Designing a minibinder for a UpxY antiterminator

The target was a UpxY family transcription antiterminator from Bacteroidia, possibly a single domain of it. Its site spanned a helical face rich in positive charge and a stretch of strands bearing both greasy and basic side chains.

Target sequence: MPHKWYAIYTRSRYEKRVEKFLREKEVEVYLPLMRVFRRWSDRMKRVEVPLFNSYLFVRTHPSDQRHYYNILQTPGVVRFITFEGQPVPVPDHQIDALQRLSAEGYDLEPADKPLTPGTPVEIKQGPLKGIRGEVLSAGTNKFLIIQIDSLDKSIQVKIPPALVEPTKEV

The starting minibinder, 86 residues long and the first baseline: QVELTRDDVRAILEELGFADDLDEFLDLNEDSDDEEARQDAMYVDFFLQDEVQDWLIEERGYSEAEADAIIDSFFAVLMEMRRARQ

Here is the predicted structure of the unmutated complex.
């Protein structure tokens, strides 16, 4: 069976260490981070924190039992995220989009699920070409929304308005 | 195996340049009913995790495995110190 992206749940505050341990085992892993700014003793510090507390993503398959259980045995891993007892895959294009947005320096933020659907869009040029999502506008700002329905989680990214064009399909 | 004391935690924070922030870091409440207060504790903890790890490896010469064990003890003690302050 081909490997897919799955979410795992970790001990609180162990996300970065779990990512490191998994990479050392050559497991393909992605921990989405966000940047926050805090001030301590008159110093401004940039802190990278997990986008979703206690969650990160691994590429595996439950049928690849040695690989799958090797992930579960990693210190700080609690469980795979399941629905009705089965691990739930995350679509590859959603993980790809998050990785590419992060690599290009965009700030990912958690978002509430929007009450109404945004405008379907696609990025038509540059290193983010082909990424699709929904856009919500707030004043002069546009936010690209990526919904990972299997986890009931949404991510927003502030984007330049010129980067996206409406599309008929997401 | 690694068991830091409360004095060890204070000394580490002071060595990292956070003597003036010590009370702020100790007064955090990860179990607060206030979401913003919980978030502040989380952000400080991720910040300290990175700072203590870098210091242990780069300045003190520990391996990554040794640093991980010290960090576990550091946070266990820090959480105890916070709970004692309520």
């Amino acid at each position: 069976m081909p490997h897919k992206w799955y979410a795992i749940y970790t001990r609180s505050r162990y996300e970065k260490r779990v990512e490191k341990f998994l990479r050392e085992k050559e497991v393909e892993v992605y921990l989405p981070l966000m940047r926050v700014f805090r001030r301590w003793s008159d110093r401004m510090k940039r802190v990278e924190v997990p986008l979703f507390n206690s969650y990160l993503f691994v590429r595996t398959h439950p049928s690849d039992q040695r690989h799958y259980y090797n992930i579960l045995q990693t210190p700080g891993v609690v469980r795979f995220i399941t629905f009705e007892g089965q691990p739930v895959p995350v679509p590859d294009h959603q993980i790809d989009a998050l990785q590419r947005l992060s690599a290009e320096g965009y700030d990912l933020e958690p978002a509430d699920k929007p009450l109404t659907p945004g405008t379907p869009v696609e990025i038509k040029q540059g290193p983010l070409k082909g990424i699709r999502g929904e856009v919500l506008s707030a004043g002069t700002n546009k936010f690209l929304i990526i919904q990972i329905d299997s986890l009931d989680k949404s991510i927003q990214v502030k984007i330049p308005p010129a980067l996206v064009e409406p599309t008929k399909e997401v | 195996q690694v068991e830091l004391t409360r004095d060890d935690v204070r000394a580490i924070l002071e060595e990292l340049g956070f003597a003036d922030d010590l009370d702020e870091f100790l007064d955090l409440n990860e179990d607060s009913d206030d979401e913003e207060a919980r978030q502040d504790a989380m952000y400080v903890d991720f910040f300290l995790q990175d700072e203590v790890q870098d210091w242990l490896i780069e300045e003190r010469g520990y391996s990554e495995a040794e640093a991980d064990a010290i960090i576990d003890s550091f946070f266990a003690v820090l959480m105890e110190m916070r709970r004692a302050r309520q």

A script chose the swaps, always building on the baseline, the best design so far. However plausible they look, all structures and binding effects here were computed, not measured.

The first variant changed binder Phe47 to Val and Ile71 to Ser. Phe47 had rested against the target's Trp40, Lys45 and Val47, while Ile71 grazed Arg17. With both in place, the binder was predicted to underperform the baseline. No reliable pose emerged, and either swap could have been responsible.

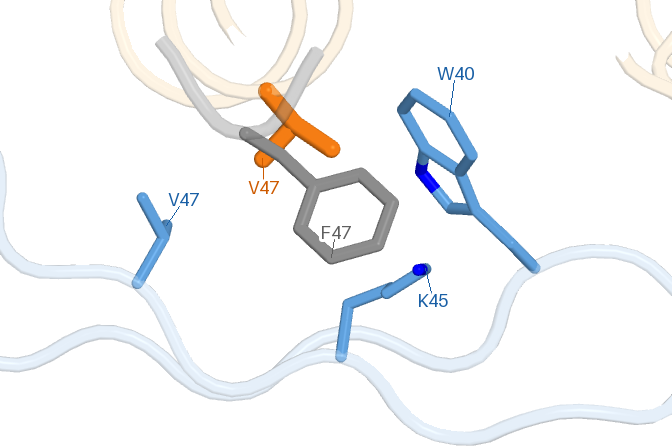
Binder Phe47 to Val near target Trp40, Lys45 and Val47, with the old side chain gray, the new one orange and target residues blue. These views use one predicted model apiece and draw its polar contacts as dashes; the text counts only contacts that most of the models share.

Next came binder Asp21 to Ser and Phe47 to Ser. Asp21 had touched target Trp40 and hydrogen-bonded to Ser41. Predicted recognition was poorer than the baseline's, and the binder's placement was uncertain. Small serines may have left both spots underfilled.

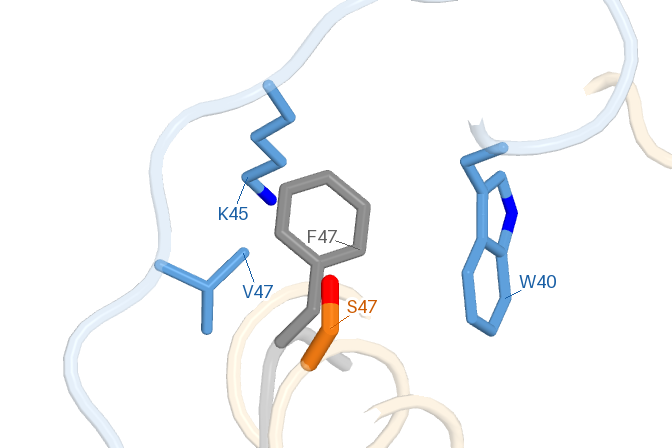
Binder Phe47 to Ser, with target Trp40, Lys45 and Val47.

Binder Phe46 to Asp replaced a ring lying against target Arg13, Glu15, Lys16, Val49 and Pro50. My prediction is that this greatly weakened binding. There was no dependable pose, but the swap probably sacrificed packing and brought negative charge near Glu15.

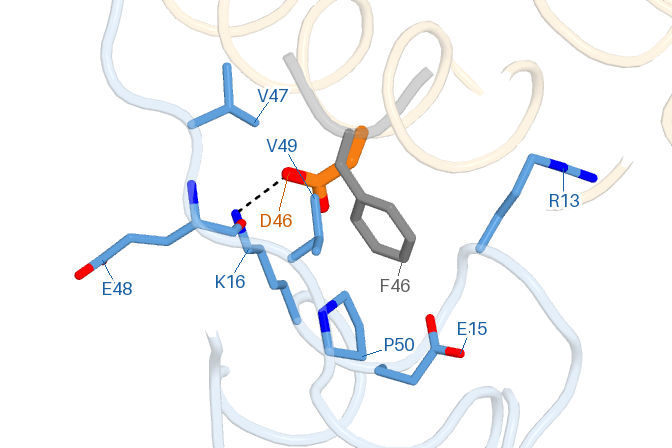
Binder Phe46 to Asp, with target Arg13, Glu15, Lys16, Val49 and Pro50.

Another variant paired binder Phe46 to Ile with Ala41 to Trp, where alanine had just brushed target Arg13. It was a much weaker predicted hit than the baseline, with no clear docking. Isoleucine may be a poor substitute for a flat ring, or tryptophan may have crowded the interface.

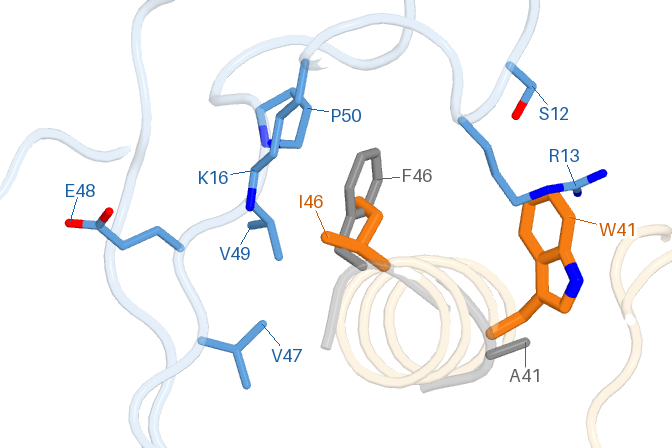
Binder Phe46 to Ile and Ala41 to Trp, with target Arg13, Lys16, Val49 and Pro50.

Binder Phe47 to Lys altered only the ring beside target Trp40, Lys45 and Val47. This binder was predicted to fall far short of the baseline. Its pose was unresolved, though lost packing and repulsion from Lys45 seemed likely causes.

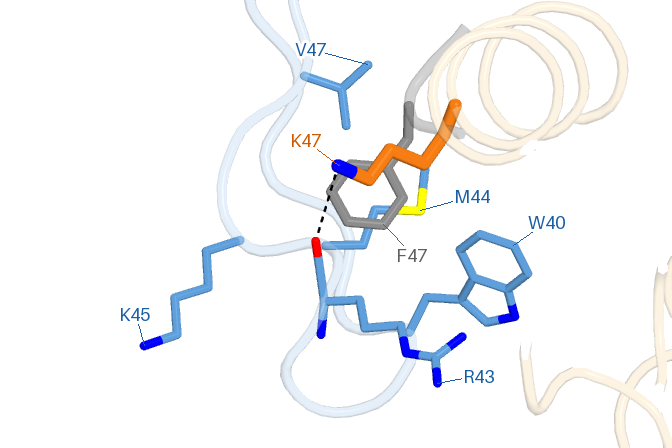
Binder Phe47 to Lys, with target Trp40, Lys45 and Val47.

Binder Phe47 to Glu put the opposite charge in that spot. Computed recognition was poorer than the baseline's, again without a trustworthy pose. The loss was smaller than with lysine, suggesting that an acid suited target Lys45 better but could not replace the ring.

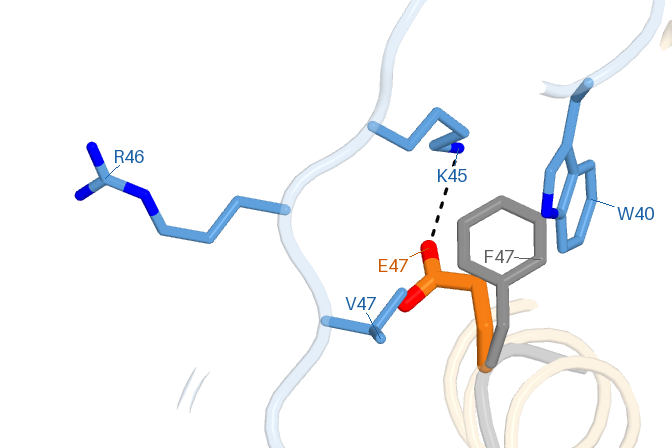
Binder Phe47 to Glu, with target Trp40, Lys45 and Val47.

Then came binder Gln53 to Glu and Glu64 to Asp. Gln53 had skimmed target Lys20, while Glu64 formed a salt bridge with it but sat near the like-charged Glu24. My prediction is that the pair strengthened binding, and it became the baseline. Glu53 took over the bridge, Asp64 stayed near Glu24, and binder Met42 gained contact with Arg13. The relocated bridge may have helped, though neither swap was tried alone.

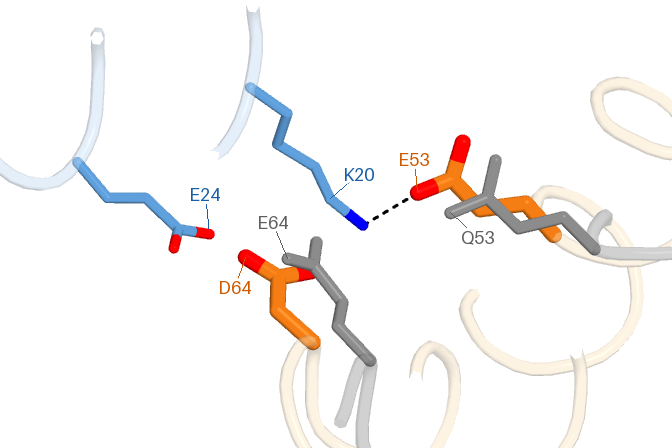
Binder Glu64 to Asp and Gln53 to Glu, with target Lys20 and Glu24.

Binder Gln49 to Met replaced a residue hydrogen-bonded to the backbone of target Arg13. The variant was a comparable predicted hit to the baseline and was not kept. Methionine lay against Arg13 instead, perhaps trading the bond for equally useful packing.

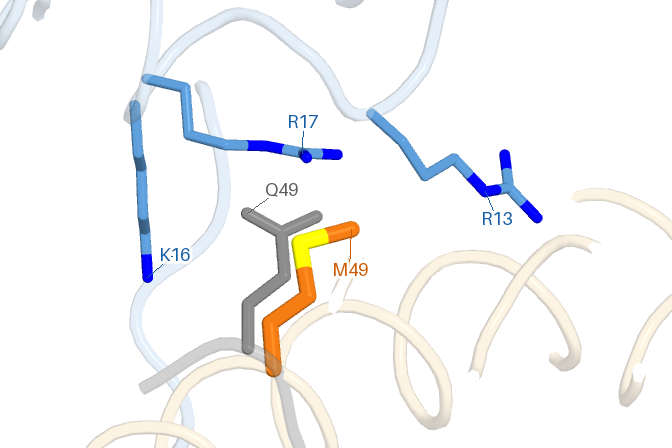
Binder Gln49 to Met, with target Arg13, Lys16 and Arg17.

Binder Glu53 to Thr and Asp68 to Pro changed acids that each paired with target Lys20. With these in place, the binder was predicted to underperform the baseline. Thr53 hardly reached Lys20, Pro68 met target Phe21, and binder Met42 left Arg13. Lost salt bridges could explain this, as could proline straining its helix.

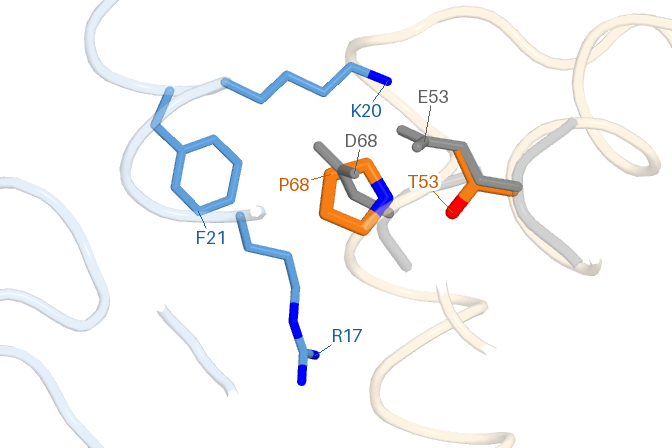
Binder Asp68 to Pro and Glu53 to Thr, with target Arg17, Lys20 and Phe21.

The next variant combined binder Tyr43 to Trp with Asp68 to Glu. Tyr43 had nestled against target Val36, Arg38 and Val49, while Asp68 paired with Lys20. Predicted recognition was far poorer than the baseline's, with no settled pose. I suspect the bulkier ring, but the swaps were not separated.

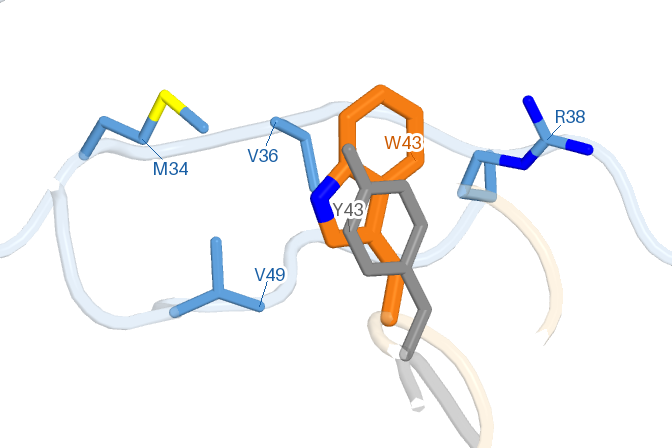
Binder Tyr43 to Trp, with target Met34, Val36, Arg38 and Val49.

Binder Phe47 to Tyr, beside target Trp40, Lys45 and Val47, was tried with Gln49 to Met, beside Arg13. My prediction is that binding was essentially unchanged, so the baseline stayed. Tyr47 kept the same neighbors and Met49 again leaned on Arg13. Since Met49 alone had been neutral, position 47 apparently accepted either ring.

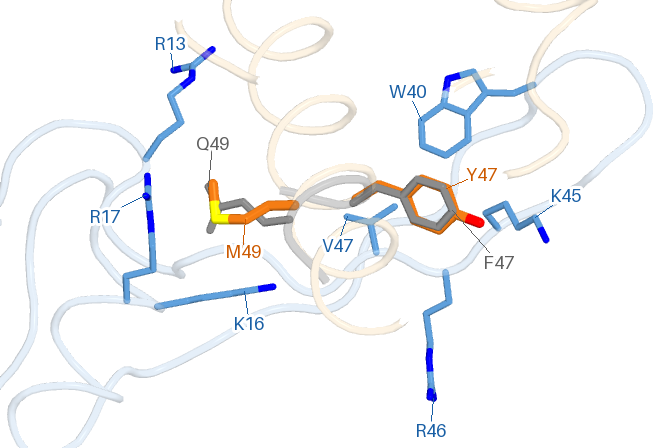
Binder Phe47 to Tyr and Gln49 to Met, with target Arg13, Trp40, Lys45 and Val47.

Binder Asp21 to Ser returned alongside Tyr43 to Met, altering the hydrogen bonds to target Ser41 and the ring against Val36, Arg38 and Val49. This was a far weaker predicted hit than the baseline, and it could not be placed reliably. Either loss might have mattered.

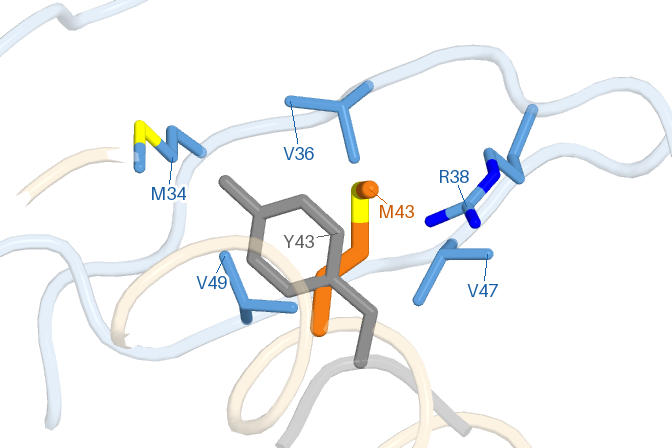
Binder Tyr43 to Met, with target Val36, Arg38 and Val49.

Binder Asp21 to Tyr and Phe25 to Ile changed residues that both touched target Trp40. With them in place, the binder was predicted to trail the baseline badly. Both still reached Trp40. Tyr21 also met Arg43 and hydrogen-bonded to Asp42, but the bonds to Ser41 vanished, as did binder Met42's contact with Arg13. The new contacts apparently could not compensate.

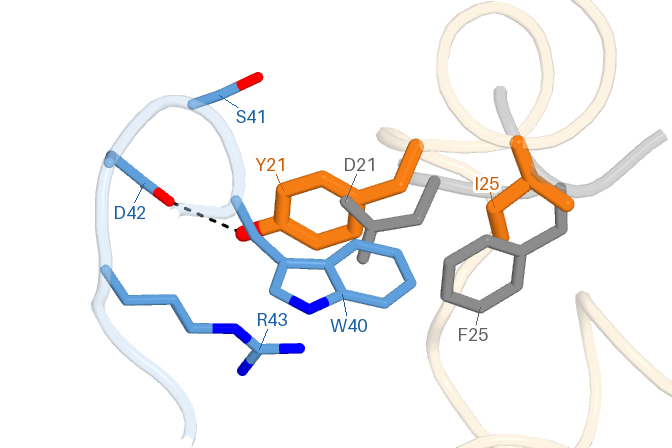
Binder Asp21 to Tyr and Phe25 to Ile, with target Trp40, Ser41, Asp42 and Arg43.

Next were binder Val44 to Thr, against target Trp40, and Asp68 to Phe, at a salt bridge to Lys20. Predicted recognition improved over the baseline, and both swaps were carried forward. Thr44 stayed on Trp40, Phe68 settled against target Arg17 and Phe21, and binder Tyr43 reached Met34, although binder Met42 and Asp45 lost Arg13. Covering Phe21 with a ring plausibly helped, but threonine may share the credit.

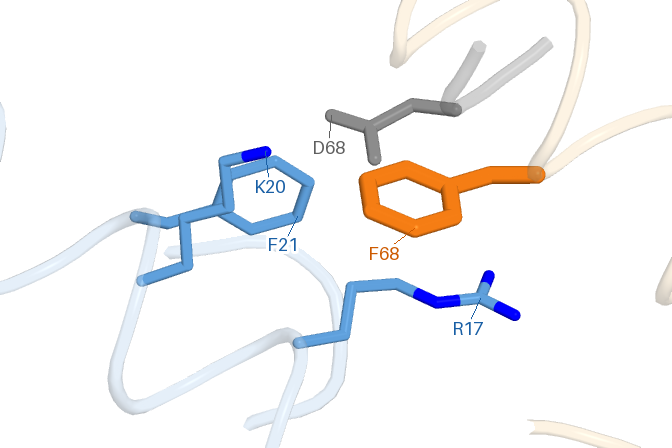
Binder Asp68 to Phe, with target Arg17, Lys20 and Phe21.

Binder Asp40 to Glu lengthened the acid paired with target Arg38. My prediction is that binding stayed about the same, and the swap was dropped. The bridge survived, binder Leu16 gained a backbone hydrogen bond to Arg43, and binder Glu51 paired with Lys45. Why these additions brought no benefit was unclear.

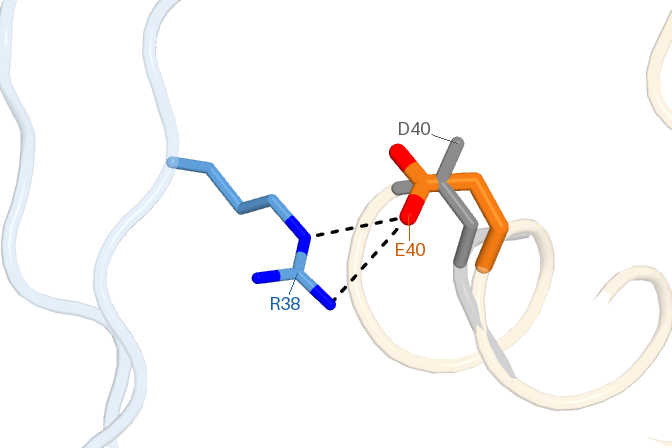
Binder Asp40 to Glu, with target Arg38.

Binder Phe46 to Tyr added a hydroxyl to the ring against target Arg13, Glu15, Val49 and Pro50. This variant was a stronger predicted hit and became the baseline. Tyr46 kept those contacts and hydrogen-bonded to Glu15, while binder Gln49 gained packing against Arg13. The gain probably came from adding a polar partner without sacrificing the ring.

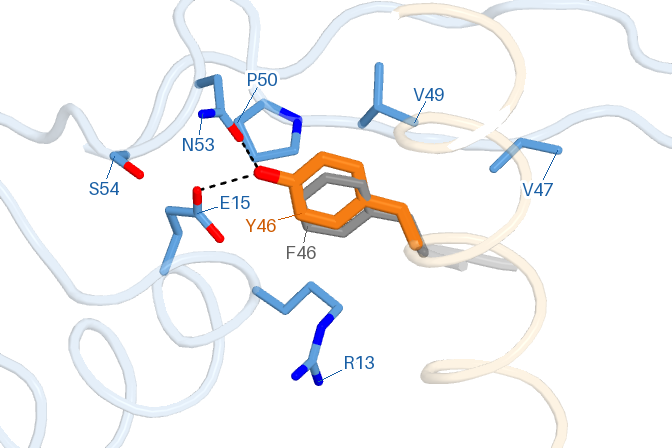
Binder Phe46 to Tyr, with target Arg13, Glu15, Val49 and Pro50.

Binder Tyr43 to Ile and Phe47 to Glu replaced rings that together covered target Met34, Val36, Arg38, Trp40, Lys45, Val47 and Val49. This binder was predicted to underperform the baseline. Glu47 formed a salt bridge with Lys45, but Ile43 lost Met34 and Val36, and other contacts shifted. The bridge seemingly could not offset the reduced aromatic packing.

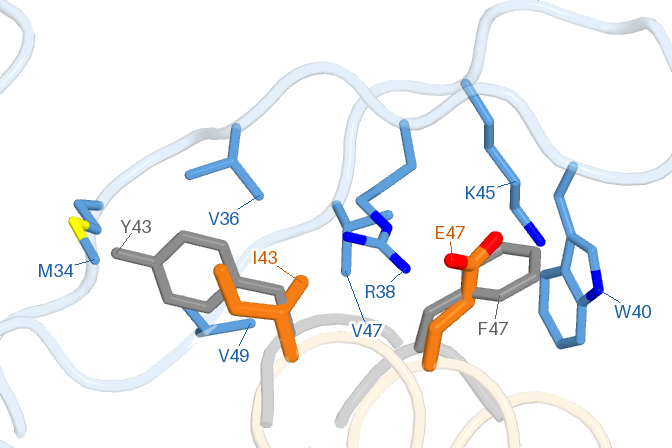
Binder Tyr43 to Ile and Phe47 to Glu, with target Met34, Val36, Arg38, Trp40, Lys45, Val47 and Val49.

Binder Asp21 to Arg came with Asp64 to Gln. In this baseline, Asp21 touched target Trp40, hydrogen-bonded to Ser41 and paired with Arg43, while Asp64 paired with Lys20 near Glu24. Predicted recognition was far poorer. Arg21 lost those interactions and faced Arg43's like charge, and Gln64 only grazed Lys20. Repulsion and broken salt bridges were the likely causes.

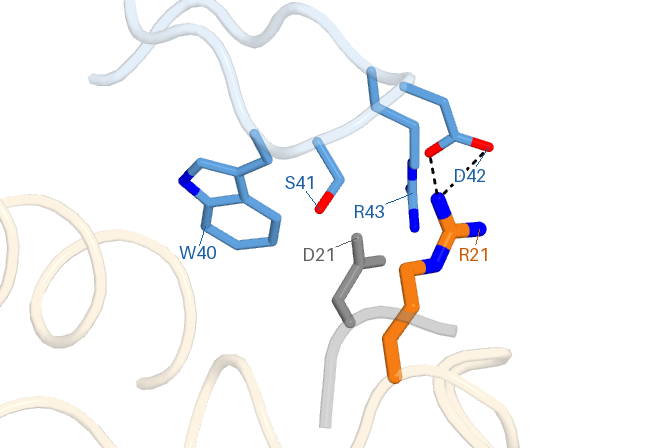
Binder Asp21 to Arg, with target Trp40, Ser41, Asp42 and Arg43.

The best design therefore carried Val44 to Thr, Phe46 to Tyr, Gln53 to Glu, Glu64 to Asp and Asp68 to Phe. It was predicted to bind far better than the start, with a confidently modelled interface.

Final sequence: QVELTRDDVRAILEELGFADDLDEFLDLNEDSDDEEARQDAMYTDYFLQDEVEDWLIEERGYSDAEAFAIIDSFFAVLMEMRRARQ

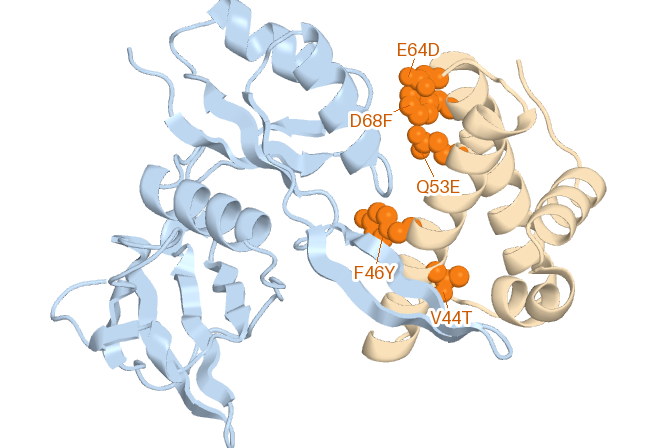
The final complex, with the target pale blue, the binder pale orange and side chains changed from the start as orange spheres.

The predictions favored an aromatic core on the binder's third helix: Tyr46 reaching target Glu15, Phe or Tyr at position 47 against Trp40, and Tyr43 over Met34, Val36 and Val49. They also favored Phe68 against target Phe21 and Thr44 hydrogen-bonding to Trp40, though only as a pair.

Around that core, the preferred design set acids against the target's bases: Asp21 with Arg43 and neighboring Ser41, Asp or Glu at 40 with Arg38, Asp50 with Lys16, Asp64 with Lys20, and Asp72 with Arg17. Positions 50 and 72 were never varied, and position 49 tolerated Gln or Met.

Above all, the predictions argued against charged side chains at 46 or 47. Smaller residues there also fared poorly, as did every replacement of Asp21 or Tyr43, although those always came with another swap.